Mutational analysis of an antibody Fv modelled against D-alanine--poly(phosphoribitol) ligase subunit 2

The starting design was an antibody Fv whose heavy chain (HC) and light chain (LC) both rested on bacterial D-alanine--poly(phosphoribitol) ligase subunit 2. All structures and statements about binding here come from computer prediction, and none from measurement.

Target sequence: MIPEEIIRNHIAKNILFNDKGYPYSDEASFVEEGIIDSMNVMEMILFVEENFGIEVADEEIIPDNFNSVRKMADYIRRKAPVTVG

Starting design: VH: DVQLQESGPSLVKPSQTLSLTCSVTGDPSTPIRLSWIRKFPGNRLEYMGFVFYEDLGSYNPSLKSRISITRDTSKNQYYLDLNSVTTEDTATYYCANILATYWGQGTLVTVSA VL: DIVLTQSPATLSVTPGNSVSLSCRASQSVGKRLHWYQQKSHESPRLLIKYANRLMSGIPSRFSGSGSGTDFTLSINSVETEDFGMYFCQQLKQAPFTFGGGTKLEIK

Structure prediction before any mutation:
Amino acid sequence: MIPEEIIRNHIAKNILFNDKGYPYSDEASFVEEGIIDSMNVMEMILFVEENFGIEVADEEIIPDNFNSVRKMADYIRRKAPVTVG
Amino acid sequence: DVQLQESGPSLVKPSQTLSLTCSVTGDPSTPIRLSWIRKFPGNRLEYMGFVFYEDLGSYNPSLKSRISITRDTSKNQYYLDLNSVTTEDTATYYCANILATYWGQGTLVTVSA
Amino acid sequence: DIVLTQSPATLSVTPGNSVSLSCRASQSVGKRLHWYQQKSHESPRLLIKYANRLMSGIPSRFSGSGSGTDFTLSINSVETEDFGMYFCQQLKQAPFTFGGGTKLEIK
């Protein structure tokens, strides 16, 4: 699966509790749309480190890397080993 | 390297507000995401809360709105306010980045009449 | 809240010997369990993330294992700089609670 699919599924299941899937575009701002609150942001950082084998540096925890599905997927592709989908 | 330094009073009277500052120095290319953790006498650690970008943050429910974590990005400073303290709030207070990979040195605050 | 119980409370060891420190969670935390070291007059230092991922710069004599509720920090051939307090922390469910600590001291 591509990172976008993994992220969408995680948010839909564990944050939105929506069995129809992720209902927003991959470009939608998590904060502006109210998709993710502050506790969920911590969960998303932990999700990335755990599921993609990435070490997230403190200076990388910025909106350009984490504030939408697309931004997170792009961040993961820059950081992850090739074998992490 | 980023460095964290706590400052503030070492003694606070019961019912007052405990106010601490965490100063961030070194080479921070982006604003740090900061949490506060305290260590009680007897070595018990408590995660107090954090602040994130766009002033998103979360607090340990046990602090029941007594806590406020704020920042001044122009000064690279973060603030902890804990209202209505009791002797049970006597602890060493640490600031740390949100992932707790690096910590300040800690500051002991005693709450005593 | 998820309670983390660390045992033993104090562990006395002669340098050169190996030790294991236990952390037990009141409910499953998966692998979201971190280990910290705190030496006298120092701040805590993160040793291990996610039960078994050793942080950069931490000596390879440290290792972690476990998942769910039972976790172990192992120190192979303890050195004098290893003495101090060790804490586990769970990151499965807020508030992100810590264990009560194990004091590692010279025998």

Antibody residues carry HC or LC and are numbered sequentially along each chain, not by an antibody scheme; unprefixed residues belong to the target. The HC loops covered a largely nonpolar surface running from Ser38, Met39, Val41, Met42 and Ile45 to Ile61, Ile62 and Pro63. The LC lay over Leu46 and the acidic Glu43, Glu49, Glu50 and Glu55, and also reached Met39 and Met42. Each variant was built on, and compared with, the best design so far, termed the reference.

LC Lys49Pro was predicted to bind far more weakly than the starting design. The framework lysine had formed salt bridges with Glu49 and Glu55, and the variant could not be placed reliably on the target. Proline lacks the charge and reach for such pairing and may also distort the backbone.

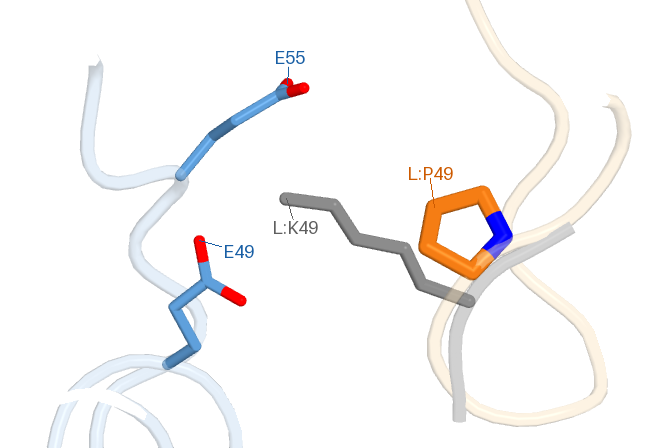
LC Lys49Pro laid onto the earlier pose near Glu49 and Glu55, with the old side chain gray, the new one orange and target residues blue. Throughout, dashed lines are the polar contacts of just the one model drawn; only those that persist from model to model count as bonds in the text.

HC Ile32Met/Ser58Val/Ile98Tyr/Leu99Phe underperformed severely in silico, yielding no dependable pose. In CDR-H3, HC Ile98 had packed against Met42, and HC Leu99 against Ile45 and Ile61. Aromatic rings may have crowded this patch, but the effect cannot be separated from the changes at HC Ile32, beside Asp58, and HC Ser58, near Ser38 and Met39.

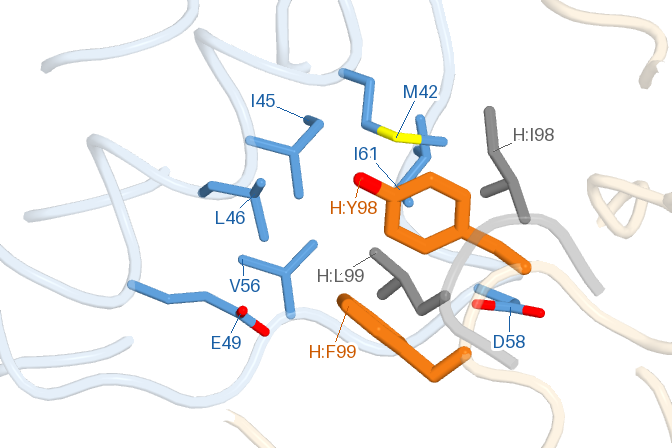
HC Ile98Tyr/Leu99Phe with Met42, Ile45, Ile61 and nearby target residues.

With HC Arg33Tyr, the modelled interaction became much weaker. This CDR-H1 arginine had lain against Ile61 and hydrogen-bonded to its backbone. No trustworthy pose emerged for tyrosine, whose large, rigid side chain may be unable to present a donor to the same spot.

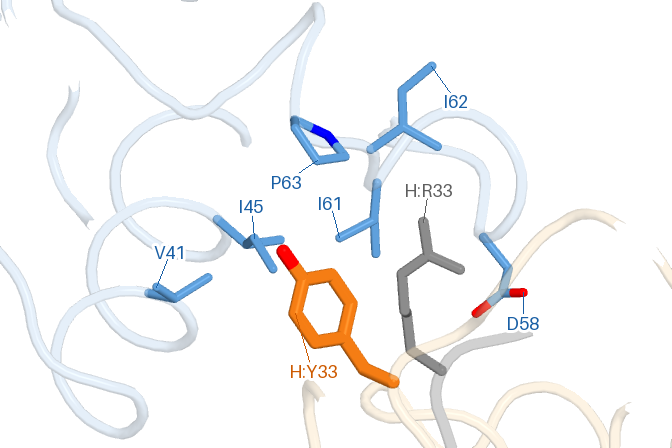
HC Arg33Tyr laid onto the earlier pose near Asp58, Ile61 and Ile62.

HC Ser58Tyr was predicted to bind more tightly and became the reference. The CDR-H2 serine had only grazed Ser38 and Met39, whereas tyrosine packed against Met39, probably giving that flexible, nonpolar side chain a broader surface to rest on. HC Phe50 also gained contact with Met42 and HC Asn97 a hydrogen bond to Asp58, although LC Tyr50 lost its packing on Leu46.

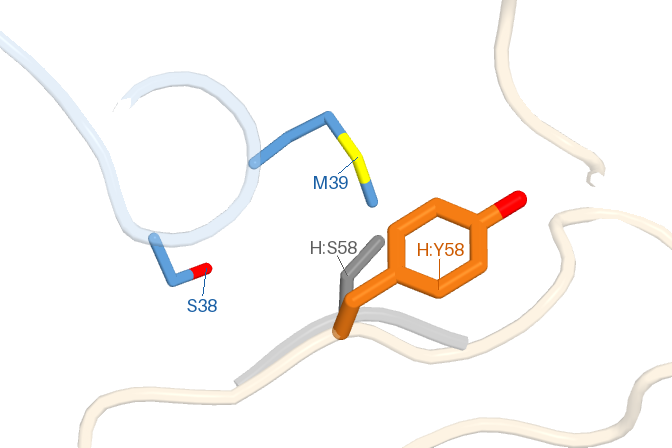
HC Ser58Tyr with Ser38 and Met39.

Combining HC Ile32Asn/Arg33Phe/Phe50Glu with LC Arg32Leu weakened the modelled interaction and shifted the pose. HC Asn32 and HC Phe33 made only glancing contact, and the bond from HC Arg33 to Ile61 was gone. HC Glu50 hydrogen-bonded to Ser38 but gave up the packing on Met39 and Met42. LC Leu32 touched Glu43 and Leu46 without the arginine's salt bridges, and a new bridge from LC Lys31 to Glu50 apparently did not compensate. No single mutation could be blamed.

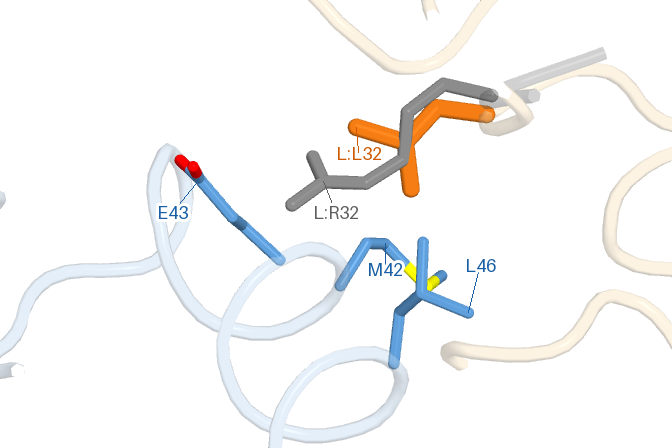
LC Arg32Leu with Met42, Glu43 and Leu46, the old binder laid onto the new pose.

HC Leu56Ile/Tyr58Phe together with LC Arg32Asn/Tyr50Leu fell far below the reference in silico and had no convincing pose. The HC changes were conservative, at positions facing Ser38 and Met39. The LC changes removed the charge paired with Glu43 and Glu50 and the hydroxyl available to Glu49, making them the likelier cause, though this was not isolated.

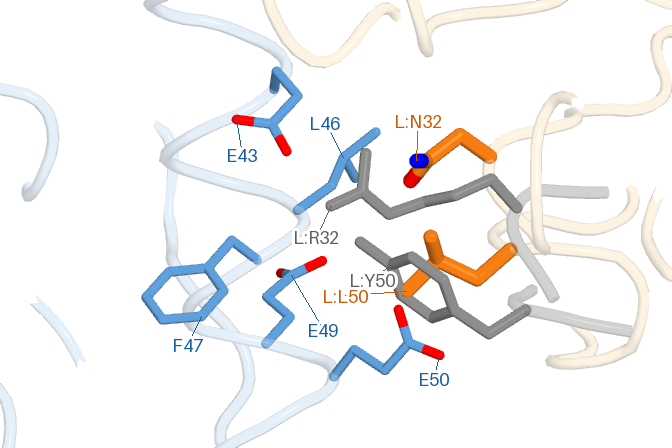
LC Arg32Asn/Tyr50Leu with Glu43, Leu46, Glu49 and Glu50.

HC Ile98Leu left predicted binding essentially unchanged, and the reference was retained. Leucine packed against Met42 as isoleucine had, suggesting that either branched aliphatic shape suits this spot.

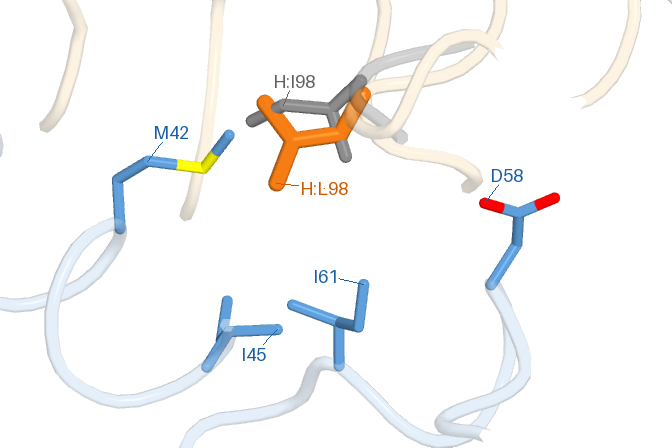
HC Ile98Leu with Met42, Ile45 and Ile61.

For LC Lys49Leu, predicted binding was far weaker, with no reliable pose. Leucine cannot reproduce the salt bridges to Glu49 and Glu55. Since it lacks proline's backbone constraint, the similar outcome points to lost charge as the shared cause.

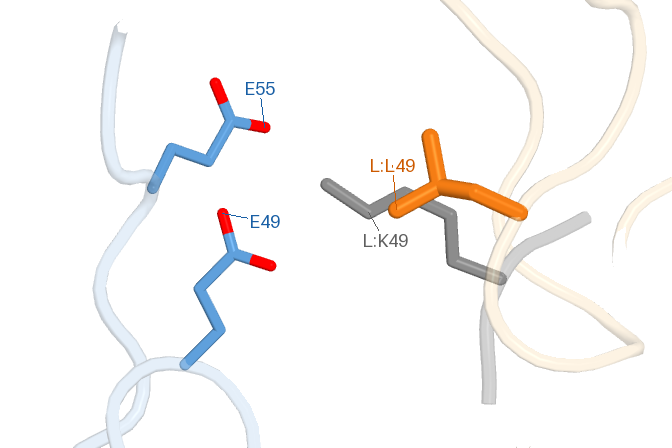
LC Lys49Leu with Glu49 and Glu55.

HC Arg33His outperformed the reference in silico and replaced it. Histidine kept both the packing on Ile61 and the hydrogen bond to its backbone, while HC Leu99 gained contact with Ala57 and Asp58, and LC Tyr50 returned to Leu46. A compact donor may let the surfaces settle together better than arginine or tyrosine does, although the contacts at the mutated position do not themselves explain the gain.

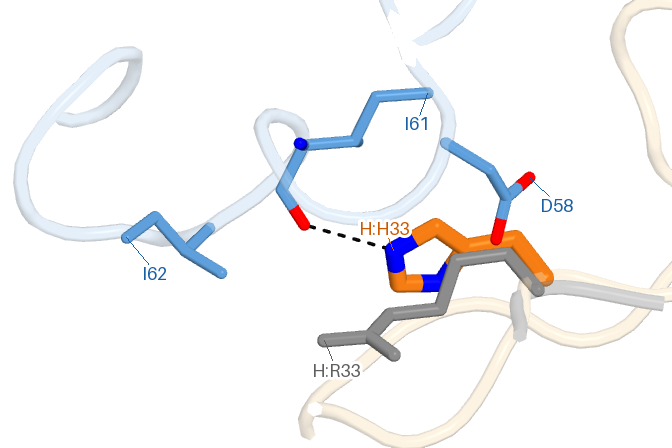
HC Arg33His with Asp58, Ile61 and Ile62.

HC Ser29Lys made no appreciable difference to predicted binding and was not kept. Neither side chain held a steady contact with the target. HC Leu99 lost touch with Ala57 and Asp58, suggesting that those contacts contributed little.

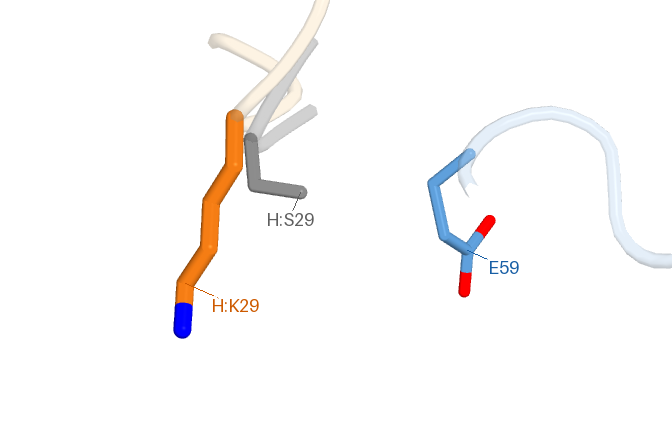
HC Ser29Lys with Glu59.

HC Phe52Ile/Gly57Leu/Ile98Asn/Leu99Tyr was predicted to bind more weakly. HC Ile52 kept Val41 and Ile61 but exchanged Ile45 for Ser38, and HC Leu57 preserved the backbone hydrogen bond to Ser38. HC Asn98 set a polar amide against Met42, while HC Tyr99 reached Ile45 and Glu49 as well as Ile61. A poorer match to the nonpolar patch is plausible, but the individual effects were unresolved.

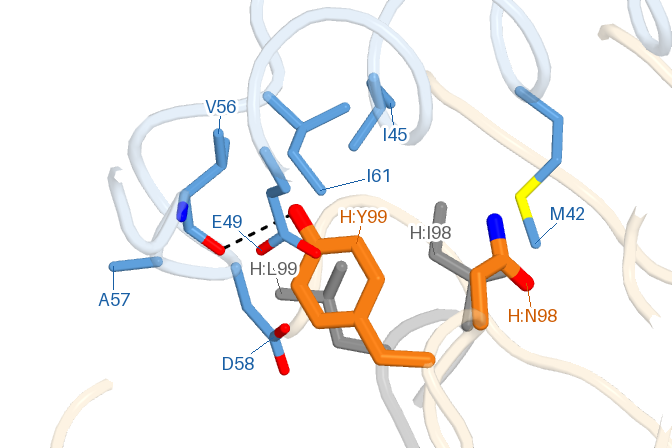
HC Ile98Asn/Leu99Tyr with Met42, Ile45, Glu49 and Ile61.

HC Ile32Arg performed on a par with the reference in silico and was set aside. Isoleucine had packed against Asp58; arginine merely brushed Asp58, Glu59 and Ile62, forming no salt bridge. HC His33 switched its hydrogen bonding from Ile61 to Asp58. Nearby acids alone were apparently not enough to reward an added positive charge.

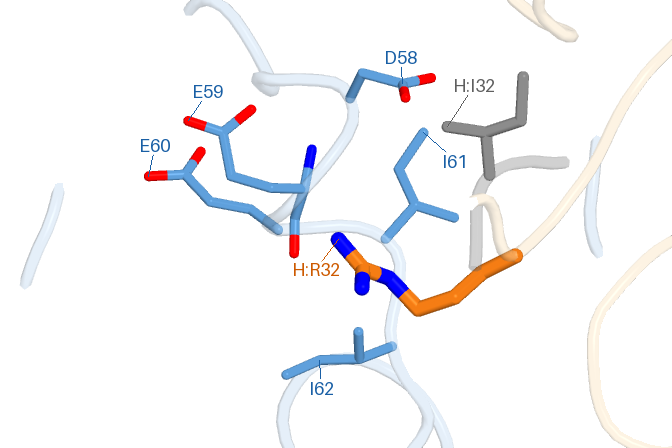
HC Ile32Arg with Asp58, Glu59 and Ile62, the old binder laid onto the new pose.

The LC Arg53Gln mutation weakened the modelled interaction. The CDR-L2 arginine had packed on Glu50 and hydrogen-bonded to the backbone of Glu49 and Glu50, at the end of a helix. Glutamine made no lasting contact, probably because it is shorter and lacks the charge that suits exposed carbonyls there.

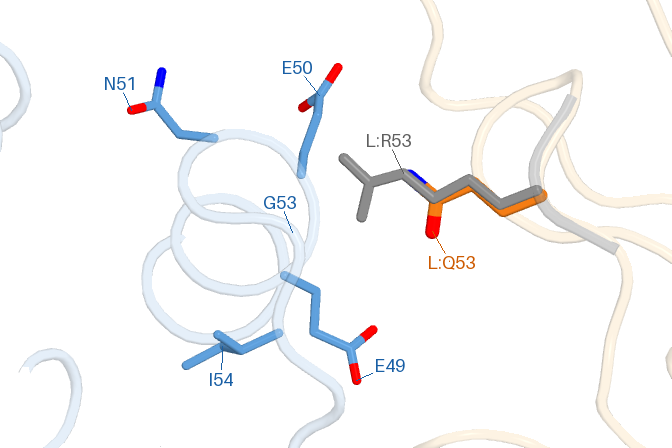
LC Arg53Gln with Glu49, Glu50 and neighbouring target residues.

With HC Gly57Arg, predicted binding stayed about level, so the reference stood. The hydrogen bond to Ser38 came from the binder's backbone and survived the substitution. Nearby, HC Phe50 traded Met42 for Val41 and HC Leu56 left Ser38, with no net effect.

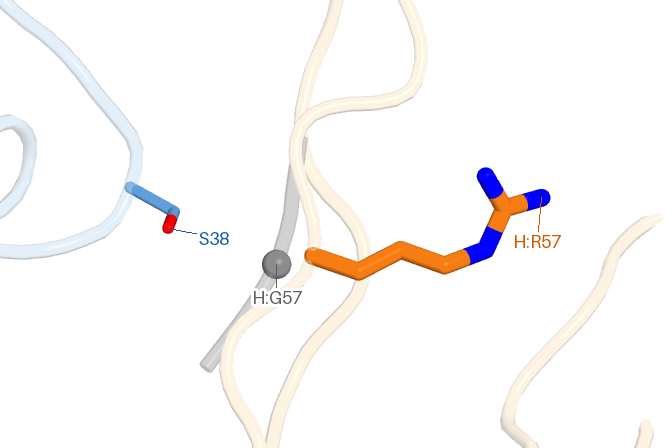
HC Gly57Arg with Ser38.

LC Arg32Phe underperformed by a wide margin in silico. The CDR-L1 arginine had bridged Glu43 and Glu50 while lying against Leu46. Phenylalanine packed on Leu46, Phe47 and Glu50 but formed no salt bridge, and LC Phe96 lost Met39. Nonpolar contact appeared a poor substitute for charge pairing here.

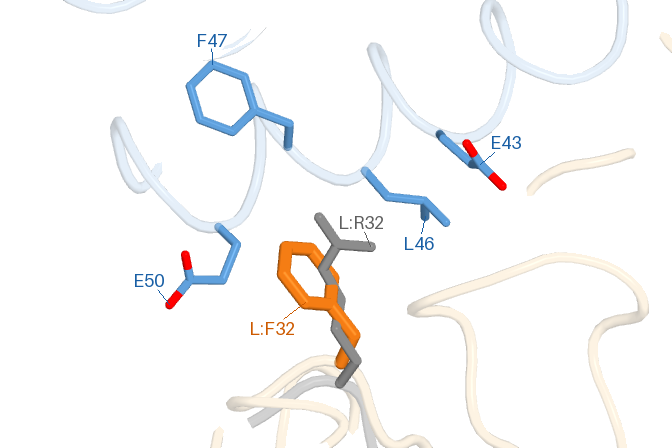
LC Arg32Phe with Glu43, Leu46, Phe47 and Glu50.

On introducing LC Arg32Asp, the modelled interaction grew much weaker. The salt bridges were lost and a carboxylate now sat close to Glu50, presumably repelling it. Together with the phenylalanine result, this argued for a positive charge at this position.

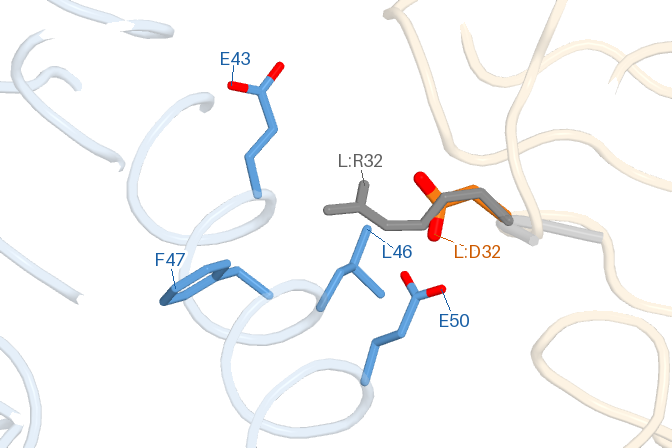
LC Arg32Asp with Glu43, Leu46, Phe47 and Glu50.

HC Gly57Ser was neutral in silico and was not carried forward. The backbone hydrogen bond to Ser38 persisted, as it had with leucine and arginine, consistent with a contact that depends little on the side chain.

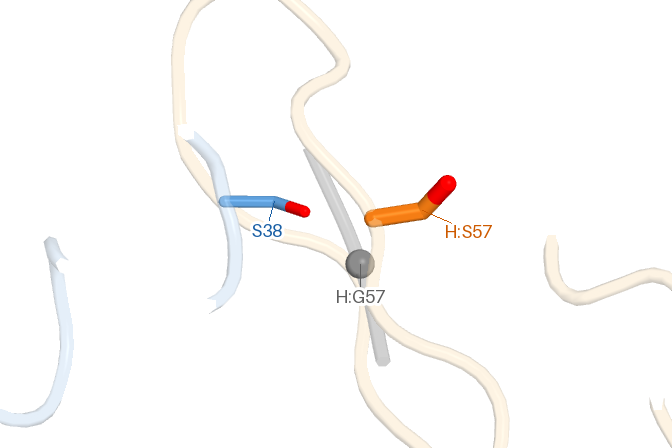
HC Gly57Ser with Ser38.

HC Pro31Val/His33Asn/Ile98Leu with LC Tyr50His strengthened the modelled interaction and became the reference. HC Asn33 kept the hydrogen bond to the Ile61 backbone and added bonds to the side chain and backbone of Asp58, which the HC Ile32 backbone also engaged. HC Val31, like the proline, scarcely met Asp58. HC Leu98 touched Ile61 as well as Met42, while HC Phe52 moved from Ile45 and Ile61 to Ser38. LC His50 retained packing on Leu46 and the hydrogen bond to Glu49, but lost Glu50 and the bond to the Leu46 backbone. The network around Asp58 is a plausible source of the gain, but only HC Ile98Leu had been tested alone, neutrally and on an earlier reference, so credit cannot be assigned.

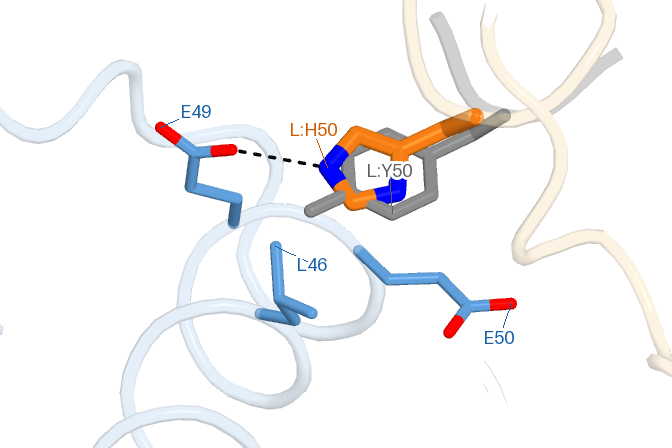
LC Tyr50His with Leu46, Glu49 and Glu50.

This variant was the best overall. It differed from the starting design by HC Pro31Val/Arg33Asn/Ser58Tyr/Ile98Leu and LC Tyr50His, had a confidently modelled interface and was predicted to bind far more tightly.

Final design: VH: DVQLQESGPSLVKPSQTLSLTCSVTGDPSTVINLSWIRKFPGNRLEYMGFVFYEDLGYYNPSLKSRISITRDTSKNQYYLDLNSVTTEDTATYYCANLLATYWGQGTLVTVSA VL: DIVLTQSPATLSVTPGNSVSLSCRASQSVGKRLHWYQQKSHESPRLLIKHANRLMSGIPSRFSGSGSGTDFTLSINSVETEDFGMYFCQQLKQAPFTFGGGTKLEIK

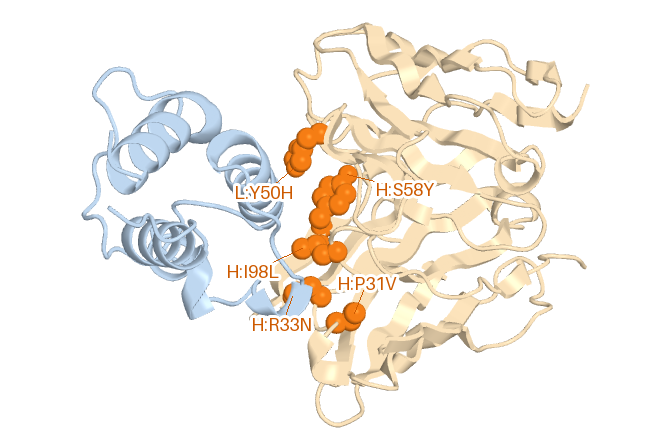
The whole final complex, with the target pale blue, the binder pale orange and side chains that differ from the start as orange spheres.

Against this target, the predictions favored positive side chains along the acidic helix: LC Arg32 between Glu43 and Glu50, LC Lys49 at Glu49, and LC Arg53 at the backbone of the helix end. On the nonpolar surface they favored tyrosine at HC position 58 over Met39. The best design also kept HC Phe50 and LC Phe96 on Met39 and Met42, and branched aliphatic residues at HC positions 98 and 99 against Met42, Ile45 and Ile61. At HC position 33 they favored a compact hydrogen-bonding residue, histidine or, in combination, asparagine, facing Ile61 and Asp58. HC positions 29, 32 and 57 tolerated the single substitutions tried, without benefit. The predictions argued against removing or reversing the LC charges and against tyrosine at HC position 33. Less certainly, because these came only in combinations, they also disfavored aromatic or polar replacements at HC positions 98 and 99.